# Side-chain swaps in a nanobody against a DUF1659 protein

The target is a DUF1659 domain-containing protein from uncultured Phascolarctobacterium sp.

Target sequence: MAAEKTLIYRSVSLEVPYSTDGEGNPVCVNRSVGKVNPEATDDVLYEAVTKLATLMDKQPNKIIISEKHELAESL

Starting nanobody, numbered sequentially along the chain: QVQLVESGGGLVQPGGSLRLSCAASRSISDFLIMGWYRQAPGKERESVASHIRGFVPEYADSVKGRFTISRDNAKNTVYLQMNSLKPEDTAVYYCTTIDRFTGEESWGQGTQVTVSS

Predicted structure:
Amino acid sequence: MAAEKTLIYRSVSLEVPYSTDGEGNPVCVNRSVGKVNPEATDDVLYEAVTKLATLMDKQPNKIIISEKHELAESL
Amino acid sequence: QVQLVESGGGLVQPGGSLRLSCAASRSISDFLIMGWYRQAPGKERESVASHIRGFVPEYADSVKGRFTISRDNAKNTVYLQMNSLKPEDTAVYYCTTIDRFTGEESWGQGTQVTVSS
Repeated sequence: MAAEKTLIYRSVSLEVPYSTDGEGNPVCVNRSVGKVNPEATDDVLYEAVTKLATLMDKQPNKIIISEKHELAESL
Repeated sequence: QVQLVESGGGLVQPGGSLRLSCAASRSISDFLIMGWYRQAPGKERESVASHIRGFVPEYADSVKGRFTISRDNAKNTVYLQMNSLKPEDTAVYYCTTIDRFTGEESWGQGTQVTVSS
């Protein structure tokens, strides 16, 4: 019996500075960009997201790709 | 600066359909974002549909499942297919773009959509 995972979608979010806490540590939030077009290459995606970042008041610290998979028994 | 010309608006009965067109003065591959906004009398302008290069299009909750944004690269045209129209969809619809290279935002003149029994 074997298991298989299948990608449902990828999404992108940006970690951006939001505030500082009472100890002076940075506090960040994640801003959602959206779900990735399945046909988009990583190069197209990176180019689009980095251009979006140049339009923001606060520059993101990280570009985060999240993947959602379904786990099921292999046929 | 890019020129955007909307067309396809008009009067339609509830439950009807319209397809809006936005013809761009240059290649739509130059745009980071293409989108549609609408403004009803006395209300604030709201985003209806938006498409960021490399991403799946996104829609306002009020239009999901009824409206579809699409594009024809050969004609440099963006479309908004509007189905199952409701009186609440009555507004001036604007095509908008953000340039991929400069970040400049451009707007069309708008096209009126009226949904009335």

All structures and binding effects here are computed predictions, not measurements.

## Along the target's helix

Binder I98, in CDR3, only grazes target L55. How does I98→R alter the way the binder recognises the target?

Prediction: Recognition is essentially unchanged, and the starting design remains the current lead. Arginine rests more fully against target L55, but the added contact brings no clear benefit.

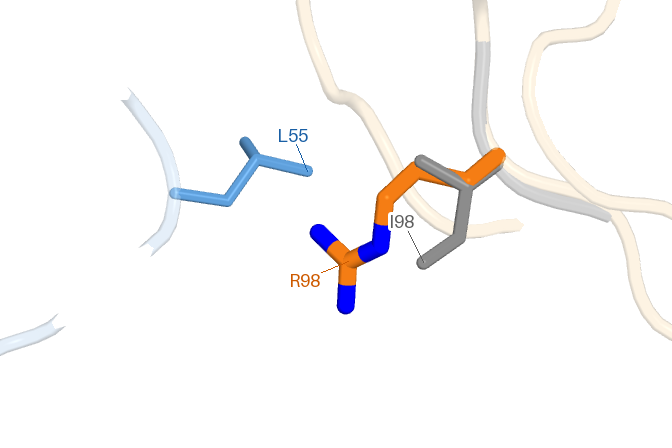
I98→R beside target L55, with the old side chain in gray, the new one in orange and target residues in blue. Here and below, any dashes link polar atoms that lie close in one sampled model; the text goes by what most predictions agree on, which may be fewer bonds.

Binder L32, in CDR1, lies against target A48, K51 and L52, while R100, in CDR3, forms a salt bridge with target E47. What happens to binding with L32→M and R100→H together?

Prediction: Binding gets much weaker, and the variant has no reliable placement on the target. Histidine is shorter than arginine and mostly neutral, so it probably gives up the salt bridge, though either swap could be responsible.

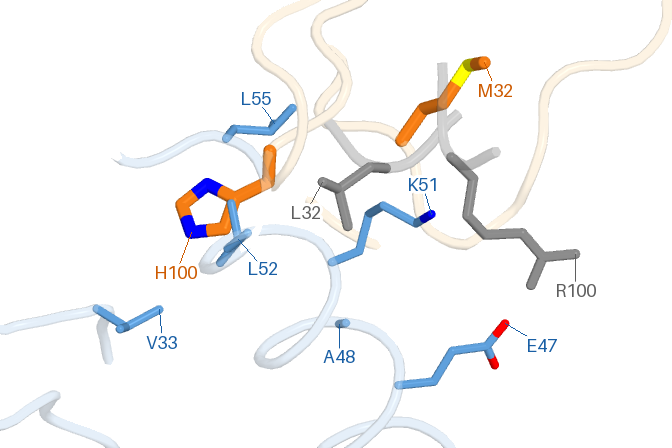
L32→M and R100→H laid onto the earlier design's pose, near target E47, A48, K51 and L52.

Binder I52, in CDR2, sits against the target's L52. Does the I52→L variant retain less affinity than the current lead?

Prediction: No, it holds more, and becomes the current lead. The new leucine only brushes target V33 and L52, so the contacts do not explain the gain. Moving the side chain's branch away from the backbone may let the loop settle more comfortably.

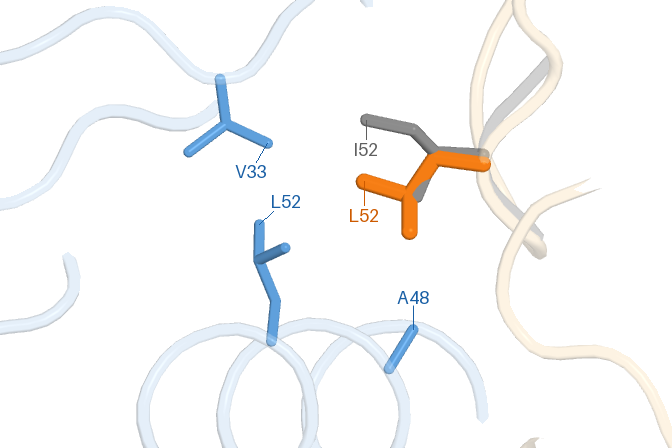
I52→L with target V33, A48 and L52.

## CDR2 and its neighbouring loops

Binder G54 shares a backbone hydrogen bond with target N37. How does G54→L alter recognition?

Prediction: Recognition worsens sharply, and no dependable pose emerges. Glycine allows close backbone approaches and unusual turns, either of which a leucine could obstruct.

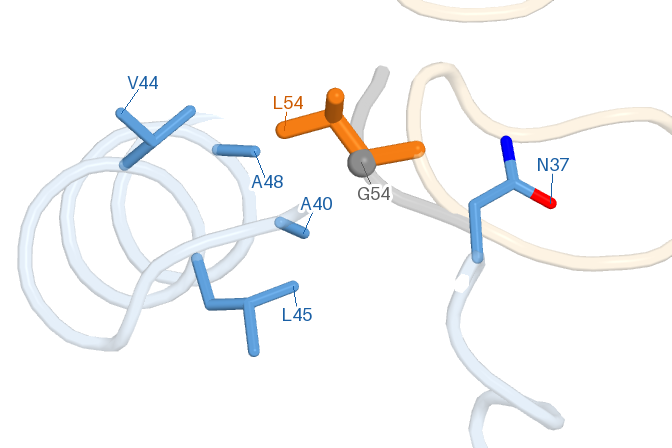
G54→L among target N37, A40, V44, L45 and A48.

Binder L52 lightly touches target V33 and L52. Binder V56 rests on target K35, and their backbones are hydrogen bonded. What happens if we go with L52→A and V56→E?

Prediction: Binding gets far weaker, with no trustworthy pose. Glutamate might seem a natural partner for target K35, but both swaps remove nonpolar surface, which may matter more. Their effects cannot be separated here.

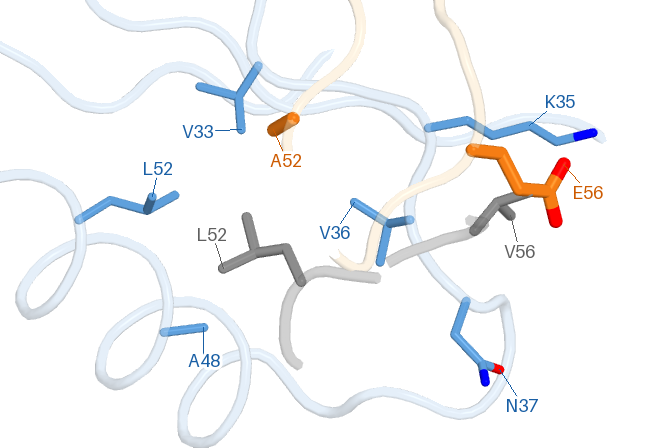
L52→A and V56→E with target V33, K35, V36, N37, A48 and L52.

Binder L32 contacts target A48, K51 and L52, and T102 in CDR3 just reaches target K51. Does the variant with L32→I and T102→A retain less affinity than the current lead?

Prediction: Yes, much less. I32 keeps target A48 and K51 but loses target L52, and A102 makes no lasting contact. Elsewhere, binder L52 settles against target A48, and binder F55 trades its packing against target K35 for a backbone hydrogen bond to N37. A poorer fit of isoleucine on the helix is plausible, but T102→A may contribute.

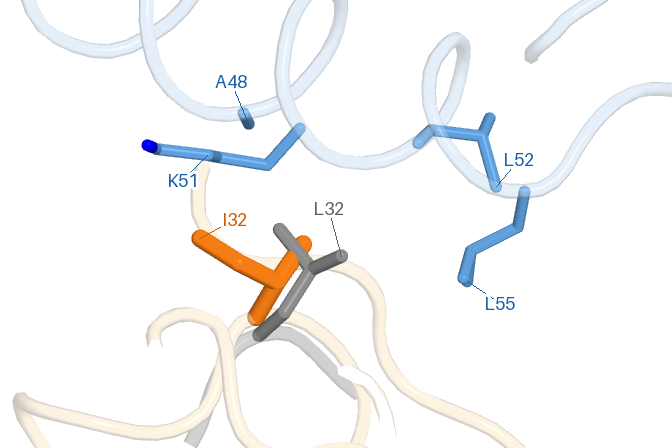
L32→I against target A48, K51, L52 and L55.

Binder G54 and V56 make backbone hydrogen bonds with target N37 and K35, respectively. How do G54→R and V56→I alter recognition?

Prediction: Recognition worsens greatly, leaving the binder's position uncertain. Losing the glycine is the likelier cause, given the result for G54→L, although V56→I is not tested alone.

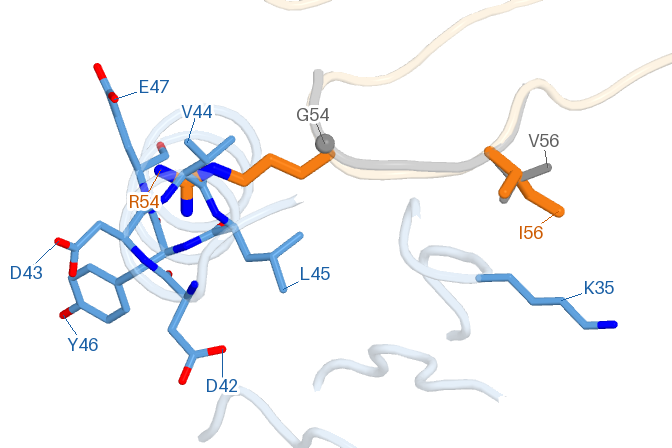
G54→R and V56→I laid onto the earlier design's pose, with target K35 and the stretch from D42 to E47.

## Around the charged side chains

Binder R100 pairs with target E47, a helical turn away from K51. What happens to binding if R100→E reverses the charge?

Prediction: Binding gets much weaker. Glutamate lies against target K51 and forms a salt bridge with it, but the pose shifts and the backbone of binder F101 loses its hydrogen bond to that lysine. The new ion pair apparently cannot make up for the arrangement it displaces.

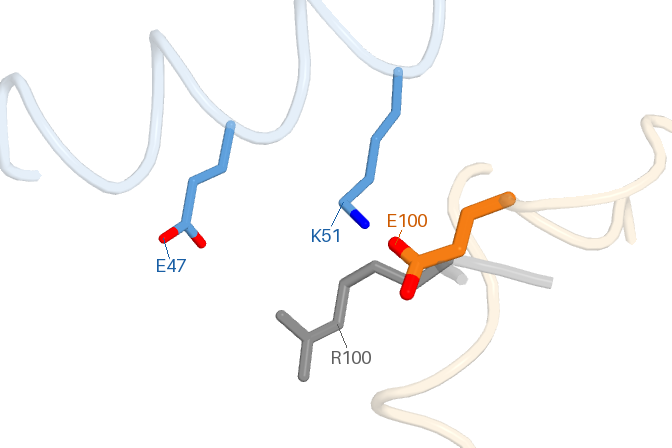
R100→E with target E47 and K51.

Binder V56 meets target K35 through both packing and a backbone hydrogen bond. Does the V56→A variant retain less affinity than the current lead?

Prediction: Yes, far less. Both interactions with K35 survive, so the contacts alone do not account for the drop. Alanine may bury less surface, or hold the extended backbone less firmly than valine.

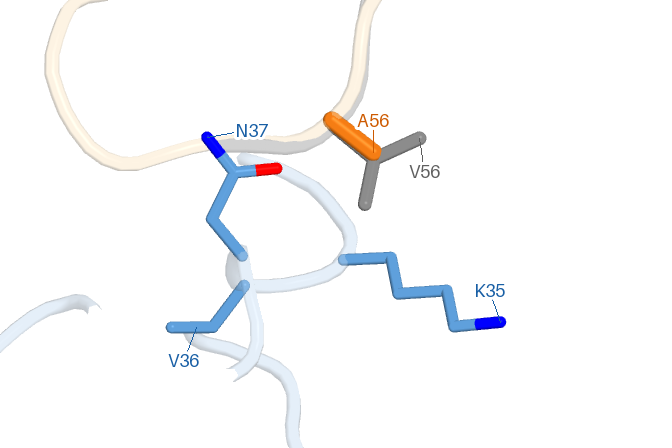
V56→A beside target K35, V36 and N37.

Binder R53, in CDR2, skims target V44 and A48. How does R53→N alter recognition?

Prediction: Recognition worsens markedly. Asparagine keeps the same faint contacts, but the hydrogen bond from the backbone of binder F101 to target K51 disappears. Arginine may therefore help indirectly, by positioning the binding loops.

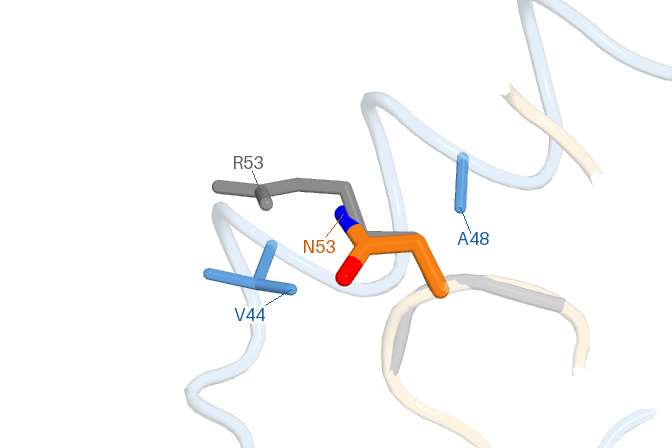
R53→N near target V44 and A48.

Binder E58, also in CDR2, makes only glancing contact with target V33 and G34. What happens to binding with E58→L?

Prediction: Binding gets far weaker, and the complex has no convincing arrangement. Such light contacts offer little explanation, so the glutamate may instead support the binder's own loop shape or charge balance.

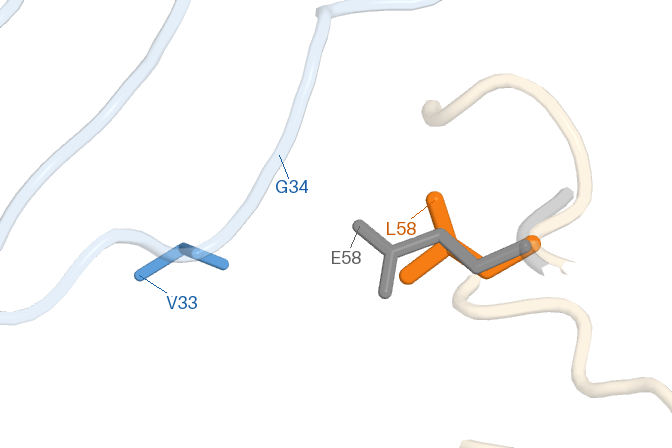
E58→L laid onto the earlier design's pose, next to target V33 and G34.

The current lead still has the salt bridge from binder R100 to target E47. Does the R100→Y variant retain less affinity?

Prediction: Yes, it retains less, though the loss is smaller than with glutamate. Tyrosine leans on target K51 and gives up the salt bridge. Both results suggest that a positive charge reaching E47 is worth more than these alternative contacts with K51.

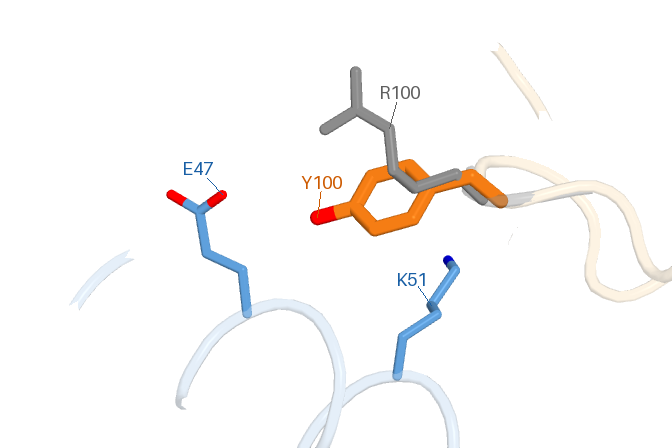
R100→Y with target E47 and K51.

## Nonpolar positions across the loops

Binder F55, in CDR2, nestles among target V12, V33, G34, K35, V36, L45 and V49 in the starting complex. How does F55→E alter recognition?

Prediction: Recognition worsens severely, with no credible pose. This pocket between strands and helix is lined largely with valine and leucine. It probably suits an aromatic ring and penalises a charged group that must shed water to enter.

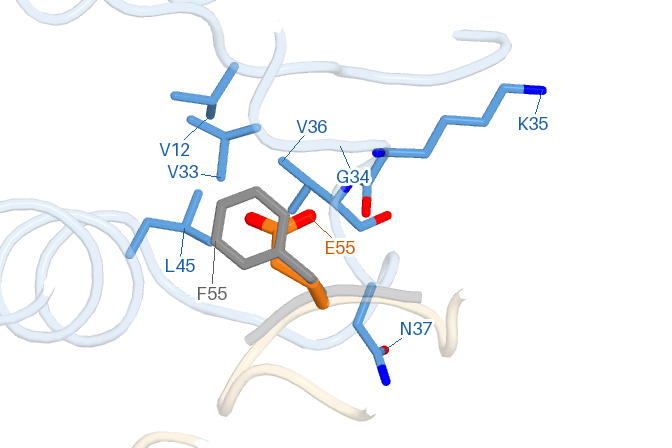
F55→E laid onto the earlier design's pose, among target V12, V33 to N37, and L45.

Binder V56 lies against target K35, while G103 in CDR3 scarcely reaches target K51 and L55. What happens if we go with V56→L and G103→L?

Prediction: Binding improves, and this variant becomes the current lead. L56 keeps the backbone bond and packing with target K35 and extends to V36 and N37, while L103 rests on target L55. Binder R100 takes over from F101 in making a backbone hydrogen bond to target K51, and also comes close to that lysine's like charge. Added nonpolar contact probably drives the gain, but neither swap can be credited alone.

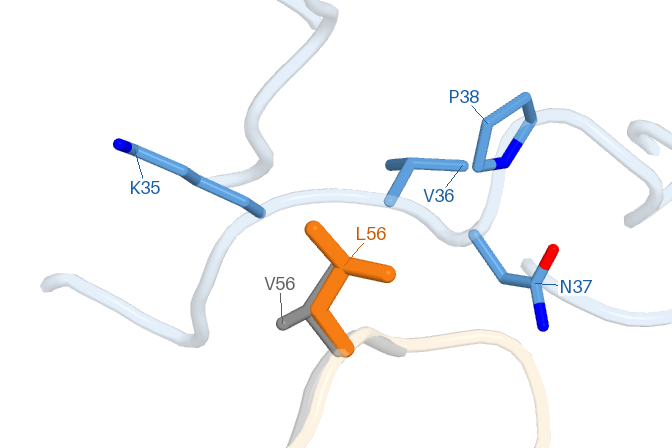
V56→L along target K35, V36, N37 and P38.

Binder I28, in CDR1, has no persistent contact with the target. Does the I28→L variant retain less affinity than the current lead?

Prediction: No, it retains about the same, and the swap is not carried forward. Leucine makes no lasting contact either, which probably explains why it matters so little.

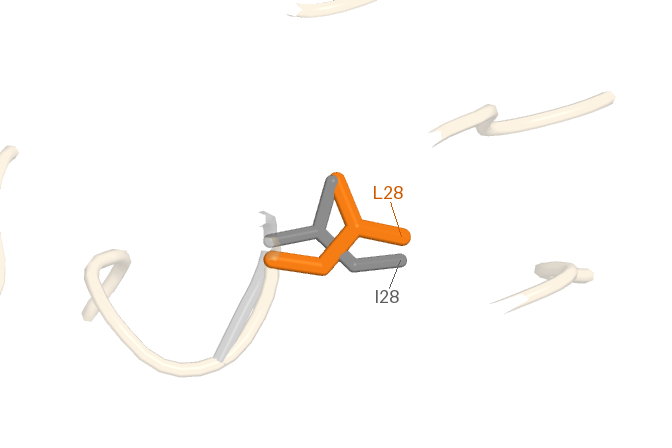
I28→L, with no target residue close enough to be drawn.

In the current lead, binder L32 sits on target A48 and K51, and binder L52 brushes target V33, A48 and L52. How do L32→Y and L52→M alter recognition?

Prediction: Recognition worsens greatly. Y32 contacts target A48, K51 and L52 and hydrogen bonds to the backbone of A48 and L52, but M52 keeps only a light touch on target V33. Binder L103 loses its packing against target L55, and binder R100's charge is no longer close to that of target K51. The bulky tyrosine may push CDR3 aside, though the methionine could also be responsible.

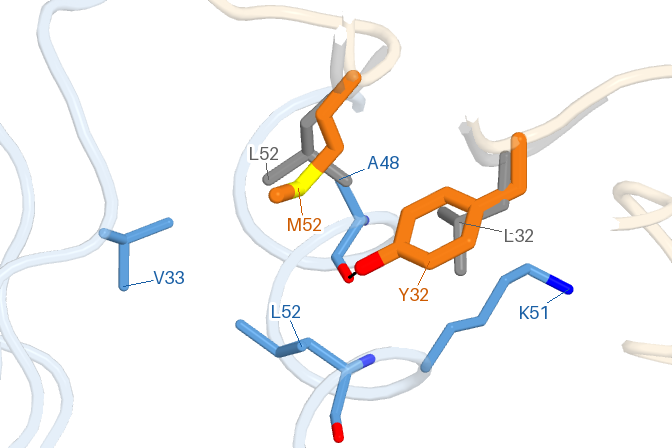
L32→Y and L52→M with target V33, A48, K51 and L52.

## The interface as a whole

The best design overall carries I52→L, V56→L and G103→L, and is predicted to bind far better than the starting nanobody.

Final sequence: QVQLVESGGGLVQPGGSLRLSCAASRSISDFLIMGWYRQAPGKERESVASHLRGFLPEYADSVKGRFTISRDNAKNTVYLQMNSLKPEDTAVYYCTTIDRFTLEESWGQGTQVTVSS

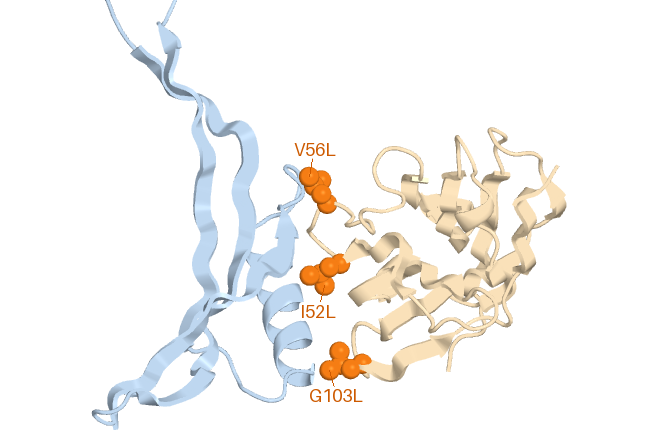
The final complex, with the target in pale blue, the binder in pale orange and the side chains that differ from the start as orange spheres.

What does this target want from a binder? In CDR2, the predictions favor an aromatic F55 in the target's nonpolar pocket, flanked by backbone hydrogen bonds from G54 to target N37 and from position 56 to target K35. They favor leucine over isoleucine at binder position 52, and leucines at 56 and 103 as a pair. Along the target's helix, they favor binder L32 against A48 and K51, a positive R100 reaching E47, and L103 against L55.

The predictions argue against bulk at binder position 54, a negative charge at 55, a smaller side chain at 56 and giving up the salt bridge at 100. They also favor keeping binder R53 and E58, however slight their contacts look. Every variant that replaces binder L32 fares much worse, though each carries a second swap. Above all, they favor adding contact while preserving the packing and charge pairing already in place.